Side-chain edits in a minibinder against a lysozyme inhibitor

The target is the membrane-bound lysozyme-inhibitor of c-type lysozyme from Wenxinia marina.

Target sequence: MMPRIMVTGAACLAATAAAADADMRRIDYTCDRGALIEAAYFDVDGEPEAVALTLEGRLIGLFAENTGAQVRYGWPSDGSNYVWLIEGGAAQLLWSNGAEQSESVLLQECLPE

Starting binder sequence: QIIEFDFKDKKSVEEMFDELKEMAKNNKKPPDRIIKLIEKVRKKFEESKEPDEDFILAIQLLIDLLQQS

This is the structural model for those sequences.
């Protein structure tokens, strides 16, 4: 004897799956002098959390450090590392020297393809 | 440490995520932030019936973030 629990017409599963969709976005950028960067953005709970930059076959992982009209990705450290800065849809790749509190521009005018 | 996993074997993938969490606990960065990202990637894998390019890229990101400690 196998009692059947029937759930007919209940299509509520899509709402939960839709909330978990699209947590990753890939954008390819062309920067000054034709340099290419492939970016994969990872959001957590709808907010920027991390980015994977692919530059000349190397992957550089960075955390979101602030959000808003400007989004900054970096490595929270007193050392040196890359910074990916996004303003108004355009991006820059910087080199941050934490000990000197200075940043140098490596690539600029990075625009989505 | 070299991390090589068979993404078609769900037990191996579960072991991979457990190892990523252990690596995060030994990282000087706040473990909650990395652990939260690991869980999000794990959830994304559970929603997919097979690994795709986005999943592999997510794993590579996690490994790179953990190795930058």
């Amino acid at each position: 004897m196998m009692p059947r629990i029937m759930v007919t017409g209940a299509a509520c599963l899509a709402a939960t799956a839709a909330a978990a969709d699209a947590d990753m976005r890939r954008i390819d950028y062309t920067c000054d002098r034709g340099a290419l960067i492939e970016a994969a953005y990872f959001d957590v709970d709808g907010e920027p959390e991390a980015v994977a930059l692919t530059l000349e076959g190397r992957l550089i992982g960075l955390f979101a450090e602030n959000t808003g009209a400007q989004v900054r990705y970096g490595w929270p450290s007193d050392g040196s590392n890359y910074v990916w800065l996004i303003e108004g849809g355009a991006a820059q790749l910087l080199w941050s020297n934490g000990a000197e509190q200075s940043e140098s521009v490596l690539l600029q005018e990075c625009l989505p393809e | 440490q070299i991390i090589e996993f068979d993404f078609k074997d769900k037990k191996s993938v579960e072991e991979m995520f457990d190892e990523l969490k252990e690596m995060a606990k030994n990282n000087k960065k706040p473990p909650d932030r990395i652990i939260k990202l690991i869980e999000k990637v794990r959830k994304k894998f559970e929603e997919s019936k097979e690994p795709d390019e986005d999943f592999i890229l997510a794993i590579q990101l996690l490994i790179d973030l953990l190795q930058q400690s």

All structures and binding outcomes described here are computed predictions, not measurements.

The first mutant carries Arg33Gln, in helix 2 of the binder, and its predicted affinity is far lower than that of the starting design. Arg33 forms a salt bridge with the target's Glu49, lies against its Phe63, and hydrogen bonds to the target backbone at Glu49 and Ala64. With glutamine, the binder has no reliable placement, perhaps because a shorter, neutral side chain cannot maintain these links. The starting design remains the parent, the best design so far, on which the next mutant is built.

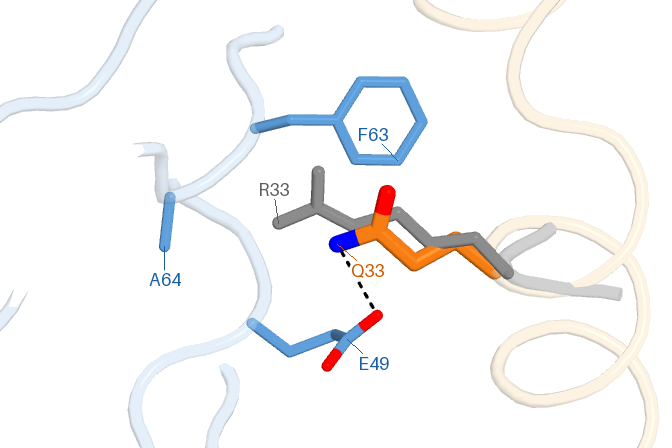
Arg33Gln is shown with the old side chain in gray, the new one in orange, and target Glu49, Phe63 and Ala64 in blue. The close-ups each come from a single predicted structure, whose polar contacts are dashed; the text follows the consensus of the predictions, so the two can differ.

Combining Arg33His with Leu65Val, in helix 3, is predicted to destabilize the complex severely. The parent's Leu65 rests on target Gly61, Leu62, Phe63 and Trp75. Both edits shorten an interface side chain, but the mutant has no clear bound arrangement, and their effects cannot be separated.

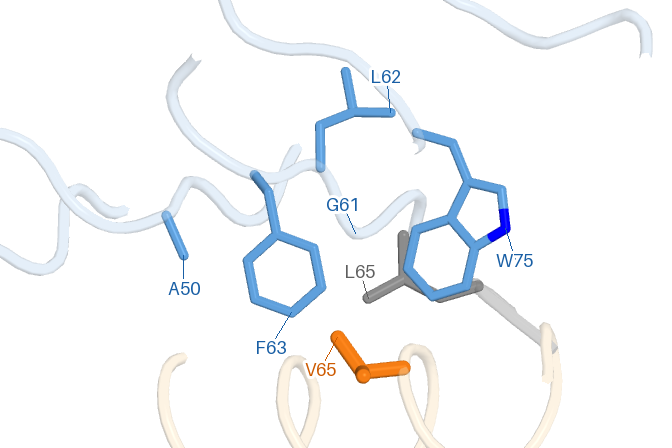
Leu65Val is shown beside target Gly61, Leu62, Phe63 and Trp75.

Leu65Met is predicted to be harmless, though no improvement. Methionine touches the same target residues as leucine, suggesting that a flexible hydrophobic chain of similar size serves this patch equally well. The parent keeps Leu65.

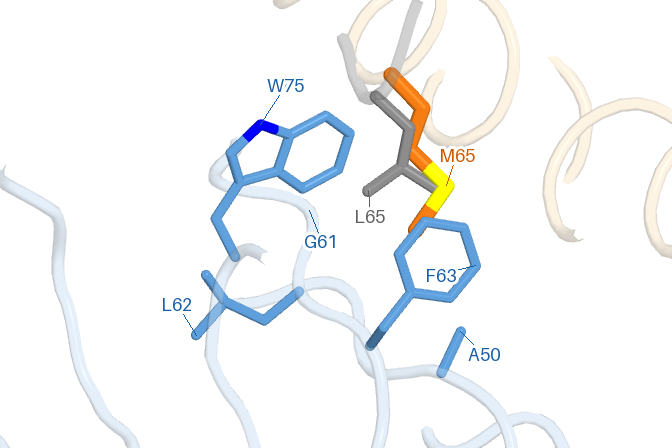
Target Gly61, Leu62, Phe63 and Trp75 are drawn around Leu65Met.

For Arg33Val, the predicted effect is negative. The binder shifts, and valine only grazes target Glu49, offering neither arginine's salt bridge nor its hydrogen bonds. The contacts do not explain why valine costs less than glutamine.

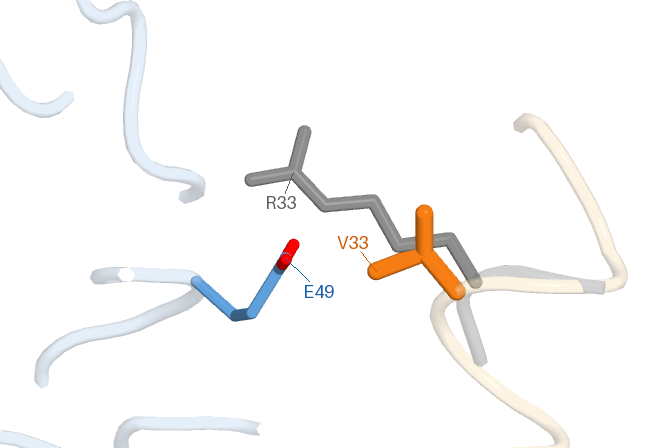
Arg33Val appears near target Glu49, with the old binder overlaid on the new pose.

The mutant with Arg33Lys and Leu61Arg has much lower predicted affinity and no dependable docking position. Lysine retains the charge at position 33, though not arginine's array of hydrogen bond donors. Leu61, in helix 3, normally sits against target Phe42, Ala52 and Gly61, a nonpolar surface that probably suits arginine poorly. Either edit could be responsible.

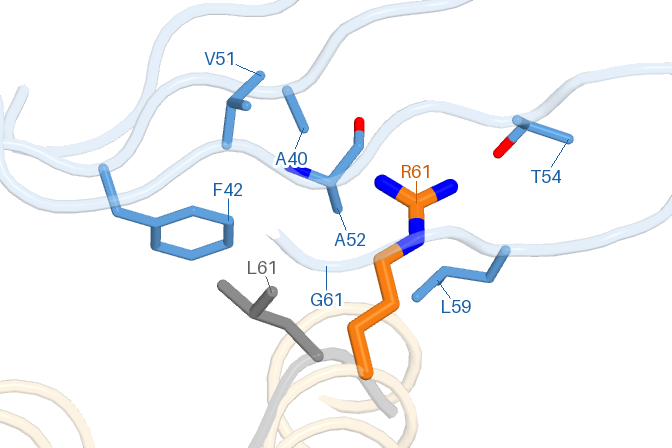
Leu61Arg is overlaid on the parent's pose, near target Phe42, Ala52, Leu59 and Gly61.

Leu65Ile is predicted to diminish binding sharply. Leucine's contacts around target Phe63 give way to an uncertain placement of the whole binder. Isoleucine is as large as leucine but, like valine, branches next to the backbone. Since methionine is tolerated, that early branch may be the difficulty, through poorer packing or a weaker preference for a helix.

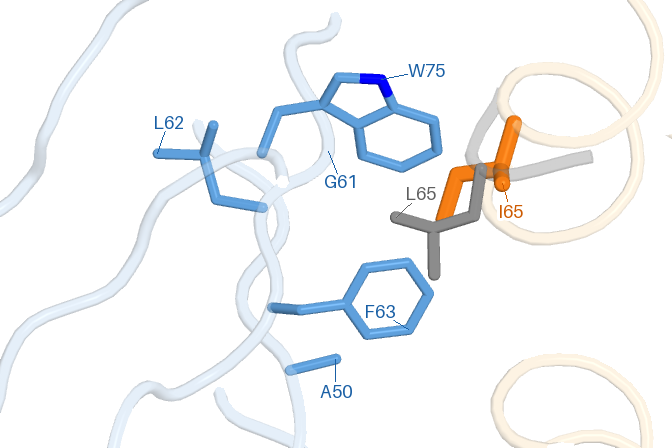
Leu65Ile is shown with target Gly61, Leu62, Phe63 and Trp75.

Glu47Lys, in a binder loop, is predicted to stabilize the complex. Glu47 holds a negative charge close to the target's Asp21. Lys47 makes no lasting target contact, so the benefit probably comes from relieving repulsion. Nearby, binder Lys40 gains a hydrogen bond to the backbone of target Ala20, and binder Lys44 settles against target Ala22. This mutant becomes the parent.

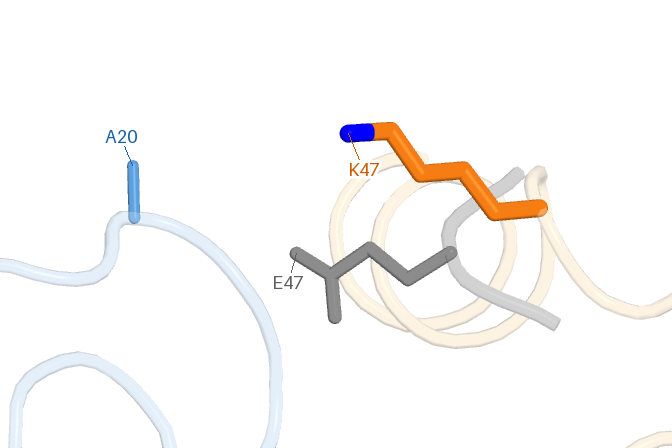
Glu47Lys is shown with target Ala20.

Together, Arg33Glu and Leu61Phe are predicted to be very harmful, and no credible complex emerges. Glutamate would face target Glu49 with a like charge in place of a salt bridge, while phenylalanine might crowd the space beside target Phe42 and Ala52. The pairing leaves each explanation untested.

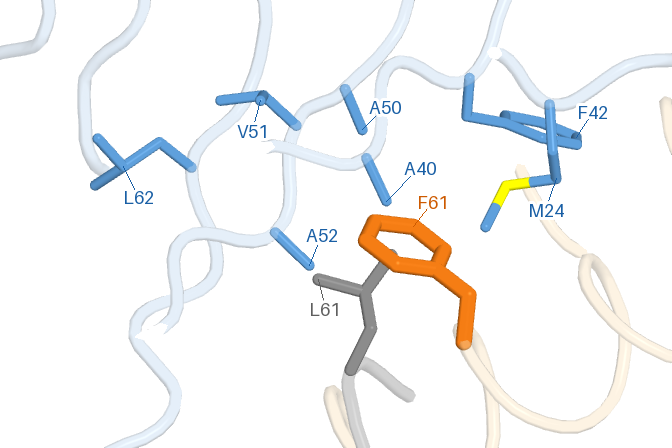
Leu61Phe appears among target Met24, Ala40, Phe42 and Ala52.

Pro30Ala, in the loop before helix 2, is predicted to boost binding. Proline has no consistent contact with the target, whereas alanine touches target Trp75. Binder Leu37 also comes against target Phe63, and binder Lys44 against target Asp21. Removing proline's ring may let the loop and the following helix sit more snugly. The edit joins Glu47Lys in the parent.

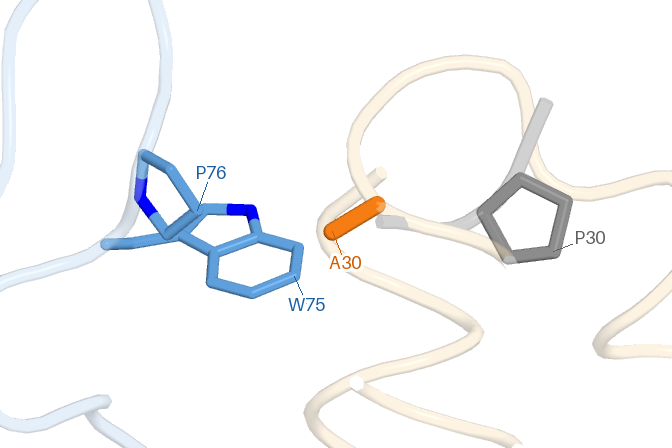
Pro30Ala is shown near target Trp75 and Pro76, with the old binder overlaid on the new pose.

With Leu37Lys, in helix 2, predicted affinity is far lower. Leucine's newly gained contact with target Phe63 is hydrophobic, and burying a charged amine there is likely to be costly. The mutant cannot be placed on the target with confidence.

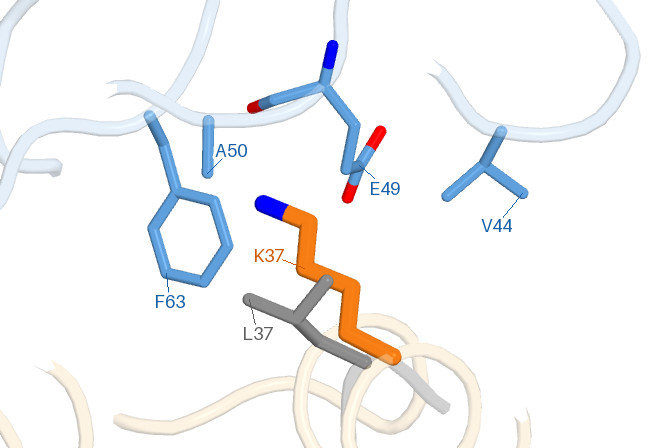
Leu37Lys is overlaid on the parent's pose, beside target Val44, Glu49, Ala50 and Phe63.

The helix 3 edits Glu53Gln and Leu61Ile have a strongly negative predicted effect. Gln53 loses glutamate's salt bridge to target Arg26, while Ile61 still meets target Phe42 and Ala52 but no longer Gly61. The binder shifts, and although its Leu37 reaches target Phe42, its Asp54 loses a salt bridge to target Arg26 and its Gln68 a hydrogen bond to the backbone of target Gly61. The disturbance thus runs along the helix, whichever edit starts it.

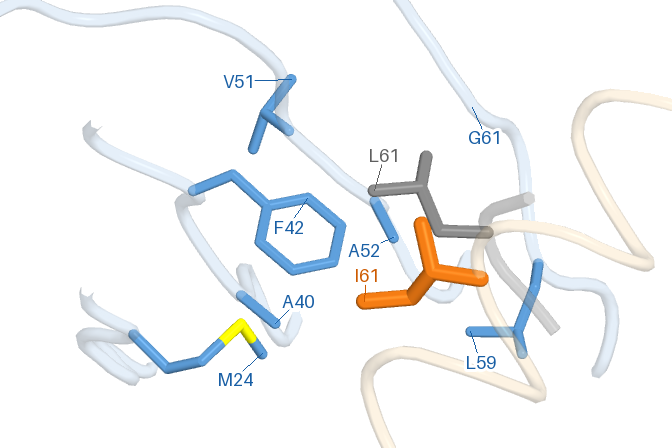
Leu61Ile is drawn with target Phe42, Ala52, Leu59 and Gly61.

Leu61Asp alone is predicted to destabilize the complex greatly, leaving no well-defined binding mode. Short, charged aspartate is presumably unable to replace leucine's packing against target Phe42, Ala52 and Gly61, and would have to shed water to lie there.

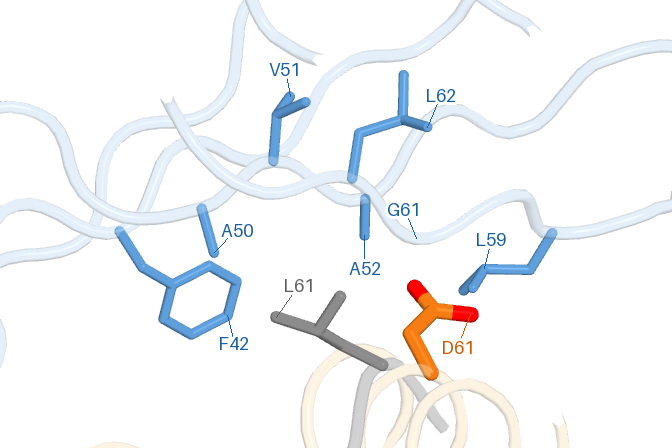
Leu61Asp is overlaid on the parent's pose, among target Phe42, Ala52 and Gly61.

Predicted affinity is higher for the mutant carrying Lys40Ala and Leu57Ile. In helix 2, Ala40 gives up lysine's salt bridge to target Asp45 and hydrogen bond to target Ala20. It still touches target Asp21, Ala22 and Val44, and keeps a backbone-to-backbone hydrogen bond with Ala22, which needs no long side chain. In helix 3, Ile57 meets target Met24 and Arg26 just as leucine does. A new salt bridge from binder Lys36 to target Glu49 may contribute, but neither edit can be credited alone. Both pass into the parent.

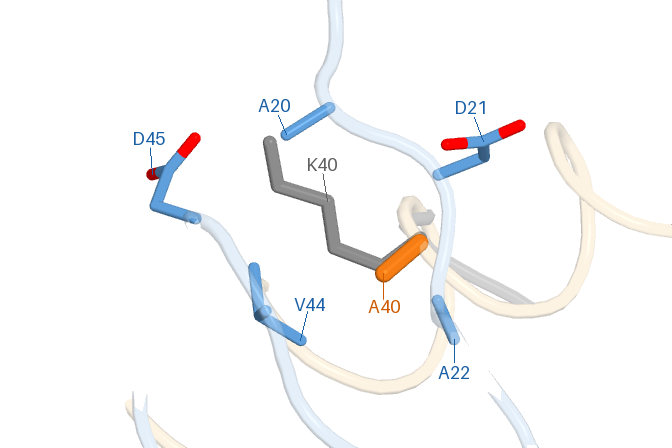
Lys40Ala is shown with target Ala20, Asp21, Ala22, Val44 and Asp45.

The loop edit Lys29Ile leaves predicted affinity about the same. Isoleucine keeps lysine's contact with target Trp75 and adds the neighboring Pro76, while binder Ala30 reaches target Phe63. More contact does not necessarily make a better design, and the edit is not kept.

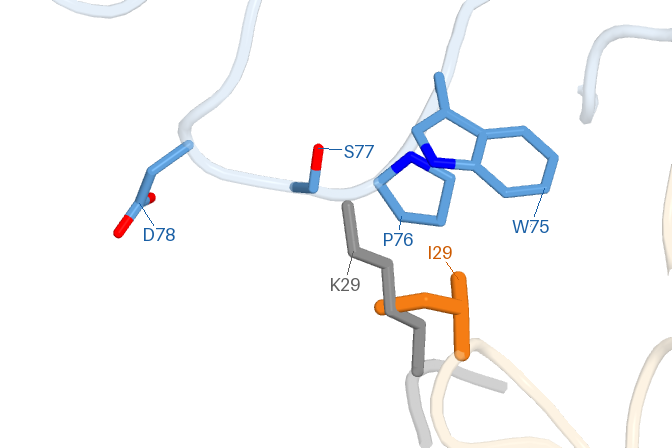
Lys29Ile appears beside target Trp75, Pro76, Ser77 and Asp78.

Met16Ala with Lys44Thr is predicted to diminish binding. In helix 2, Thr44 trades lysine's packing against target Ala22 and Met24 for a hydrogen bond to the Ala22 backbone. Position 16, in helix 1, has no regular target contact before or after, so any effect there would probably act through the binder's fold. The loss could arise at either site.

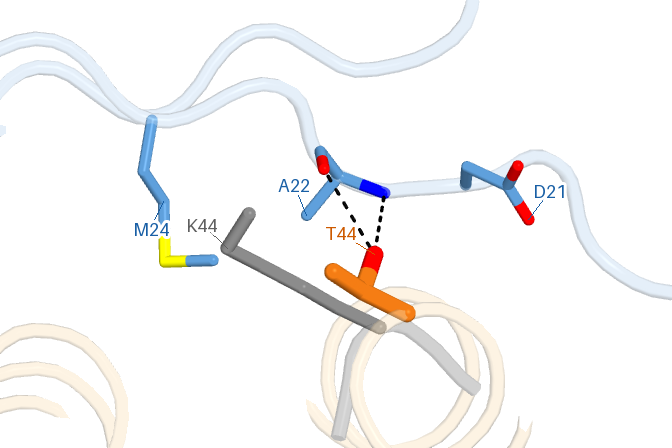
Lys44Thr is drawn with target Asp21, Ala22 and Met24.

For Lys21Thr, in helix 1, the predicted effect is neutral. Neither side chain engages the target in a sustained way, which fits the lack of change. The parent is retained.

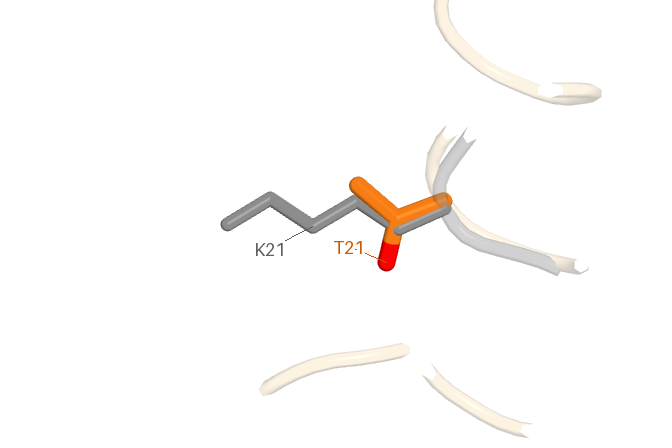
Lys21Thr is shown with no target residue near enough to draw.

Pairing Lys29Ile with Ser69Asn, at the binder's C terminus, is predicted to be neither helpful nor harmful. Ile29 again touches target Trp75 and Pro76. Ser69 only brushes Trp75, so little seems to be lost when asparagine fails to hold that contact. Neither edit is carried forward.

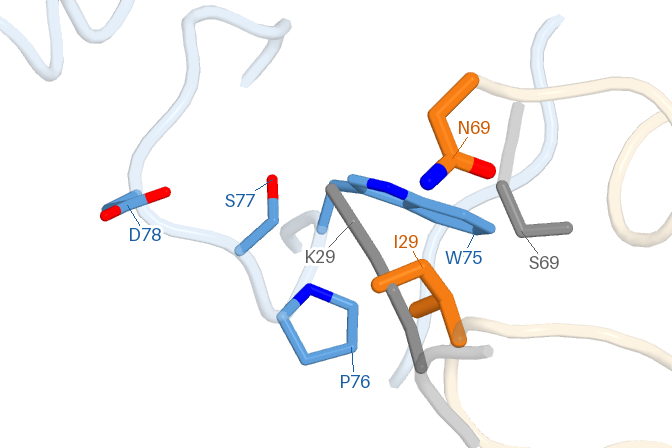
Lys29Ile and Ser69Asn are shown with target Trp75, Pro76, Ser77 and Asp78.

Arg33Gly together with Asp54Ile is predicted to be highly harmful. Glycine scarcely reaches target Glu49 and Phe63, and Ile54, in helix 3, lies along target Met24, Arg25 and Arg26 without aspartate's charge. Each edit therefore removes a salt bridge. Binder Pro31 gains contacts with target Phe63 and Trp75, but others disappear, including that of binder Val41 with target Phe42. The rearranged packing apparently cannot make up for these losses.

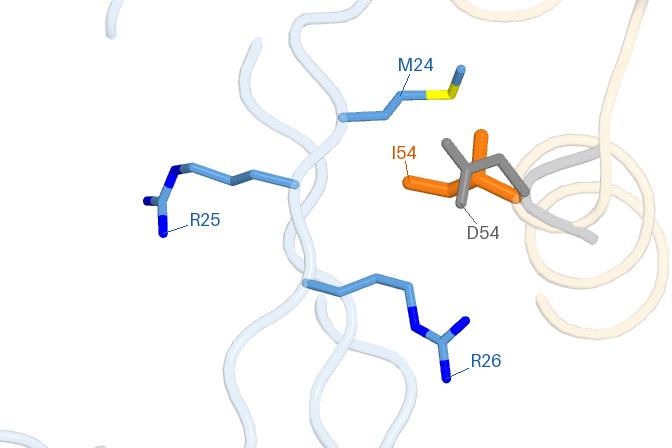
Asp54Ile appears beside target Met24, Arg25 and Arg26.

The mutant bearing Arg33Ile and Lys36Tyr has far lower predicted affinity. Ile33 still touches target Phe63, and Tyr36 lies against target Val44 and Glu49, but both salt bridges from helix 2 to Glu49 are gone, as is the hydrogen bond to target Ala64. Binder Lys29, Val41 and Asp64 also lose contacts. Leaving Glu49 without these positive partners is a plausible cause, though each edit's share is unknown.

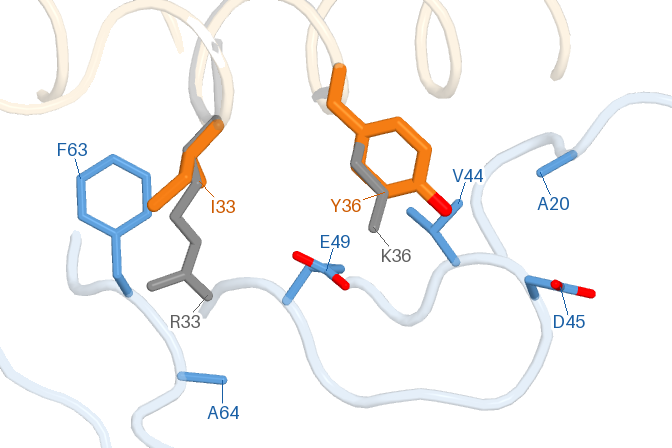
Lys36Tyr and Arg33Ile are drawn with target Val44, Glu49, Phe63 and Ala64.

The best design overall carries Pro30Ala, Lys40Ala, Glu47Lys and Leu57Ile. Its interface is modelled with confidence, and its predicted affinity is far higher than that of the starting design.

Final binder sequence: QIIEFDFKDKKSVEEMFDELKEMAKNNKKAPDRIIKLIEAVRKKFEKSKEPDEDFIIAIQLLIDLLQQS

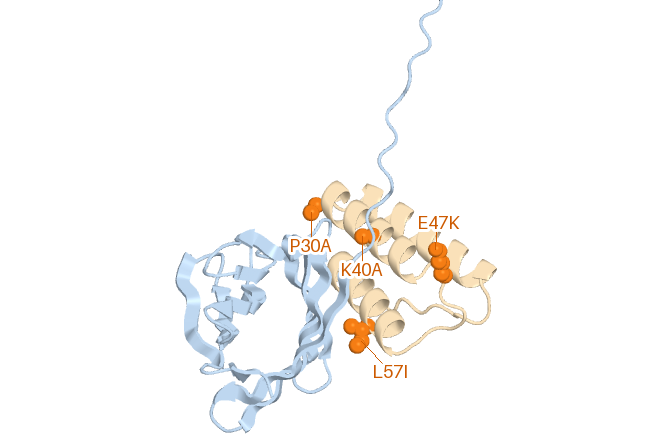
The final complex is shown with the target in pale blue, the binder in pale orange, and side chains that differ from the start as orange spheres.

Against this target, the predictions favor a hydrophobic center flanked by matched charges. Binder Leu61 covers target Phe42 and Ala52, while binder Ile34 and Leu65 cover target Phe63. Leucine is the preferred side chain at binder positions 37 and 61, where charge is best avoided. Position 65 accepts leucine or methionine, but apparently not a branch next to the backbone.

Around that center, the predictions favor arginine at binder position 33, since every mutant lacking it fares worse. Together with Lys36, it pairs with target Glu49. Binder Glu53 and Asp54 pair with target Arg26 and seem best left acidic, although neither is edited alone, and binder Asp64 and Gln68 hydrogen bond to the backbone of target Gly61. At the binder's margins, the favored choices are alanine over proline at position 30, Ala40 in combination with Ile57, and lysine over glutamate at position 47, which keeps a like charge away from the target's Asp21.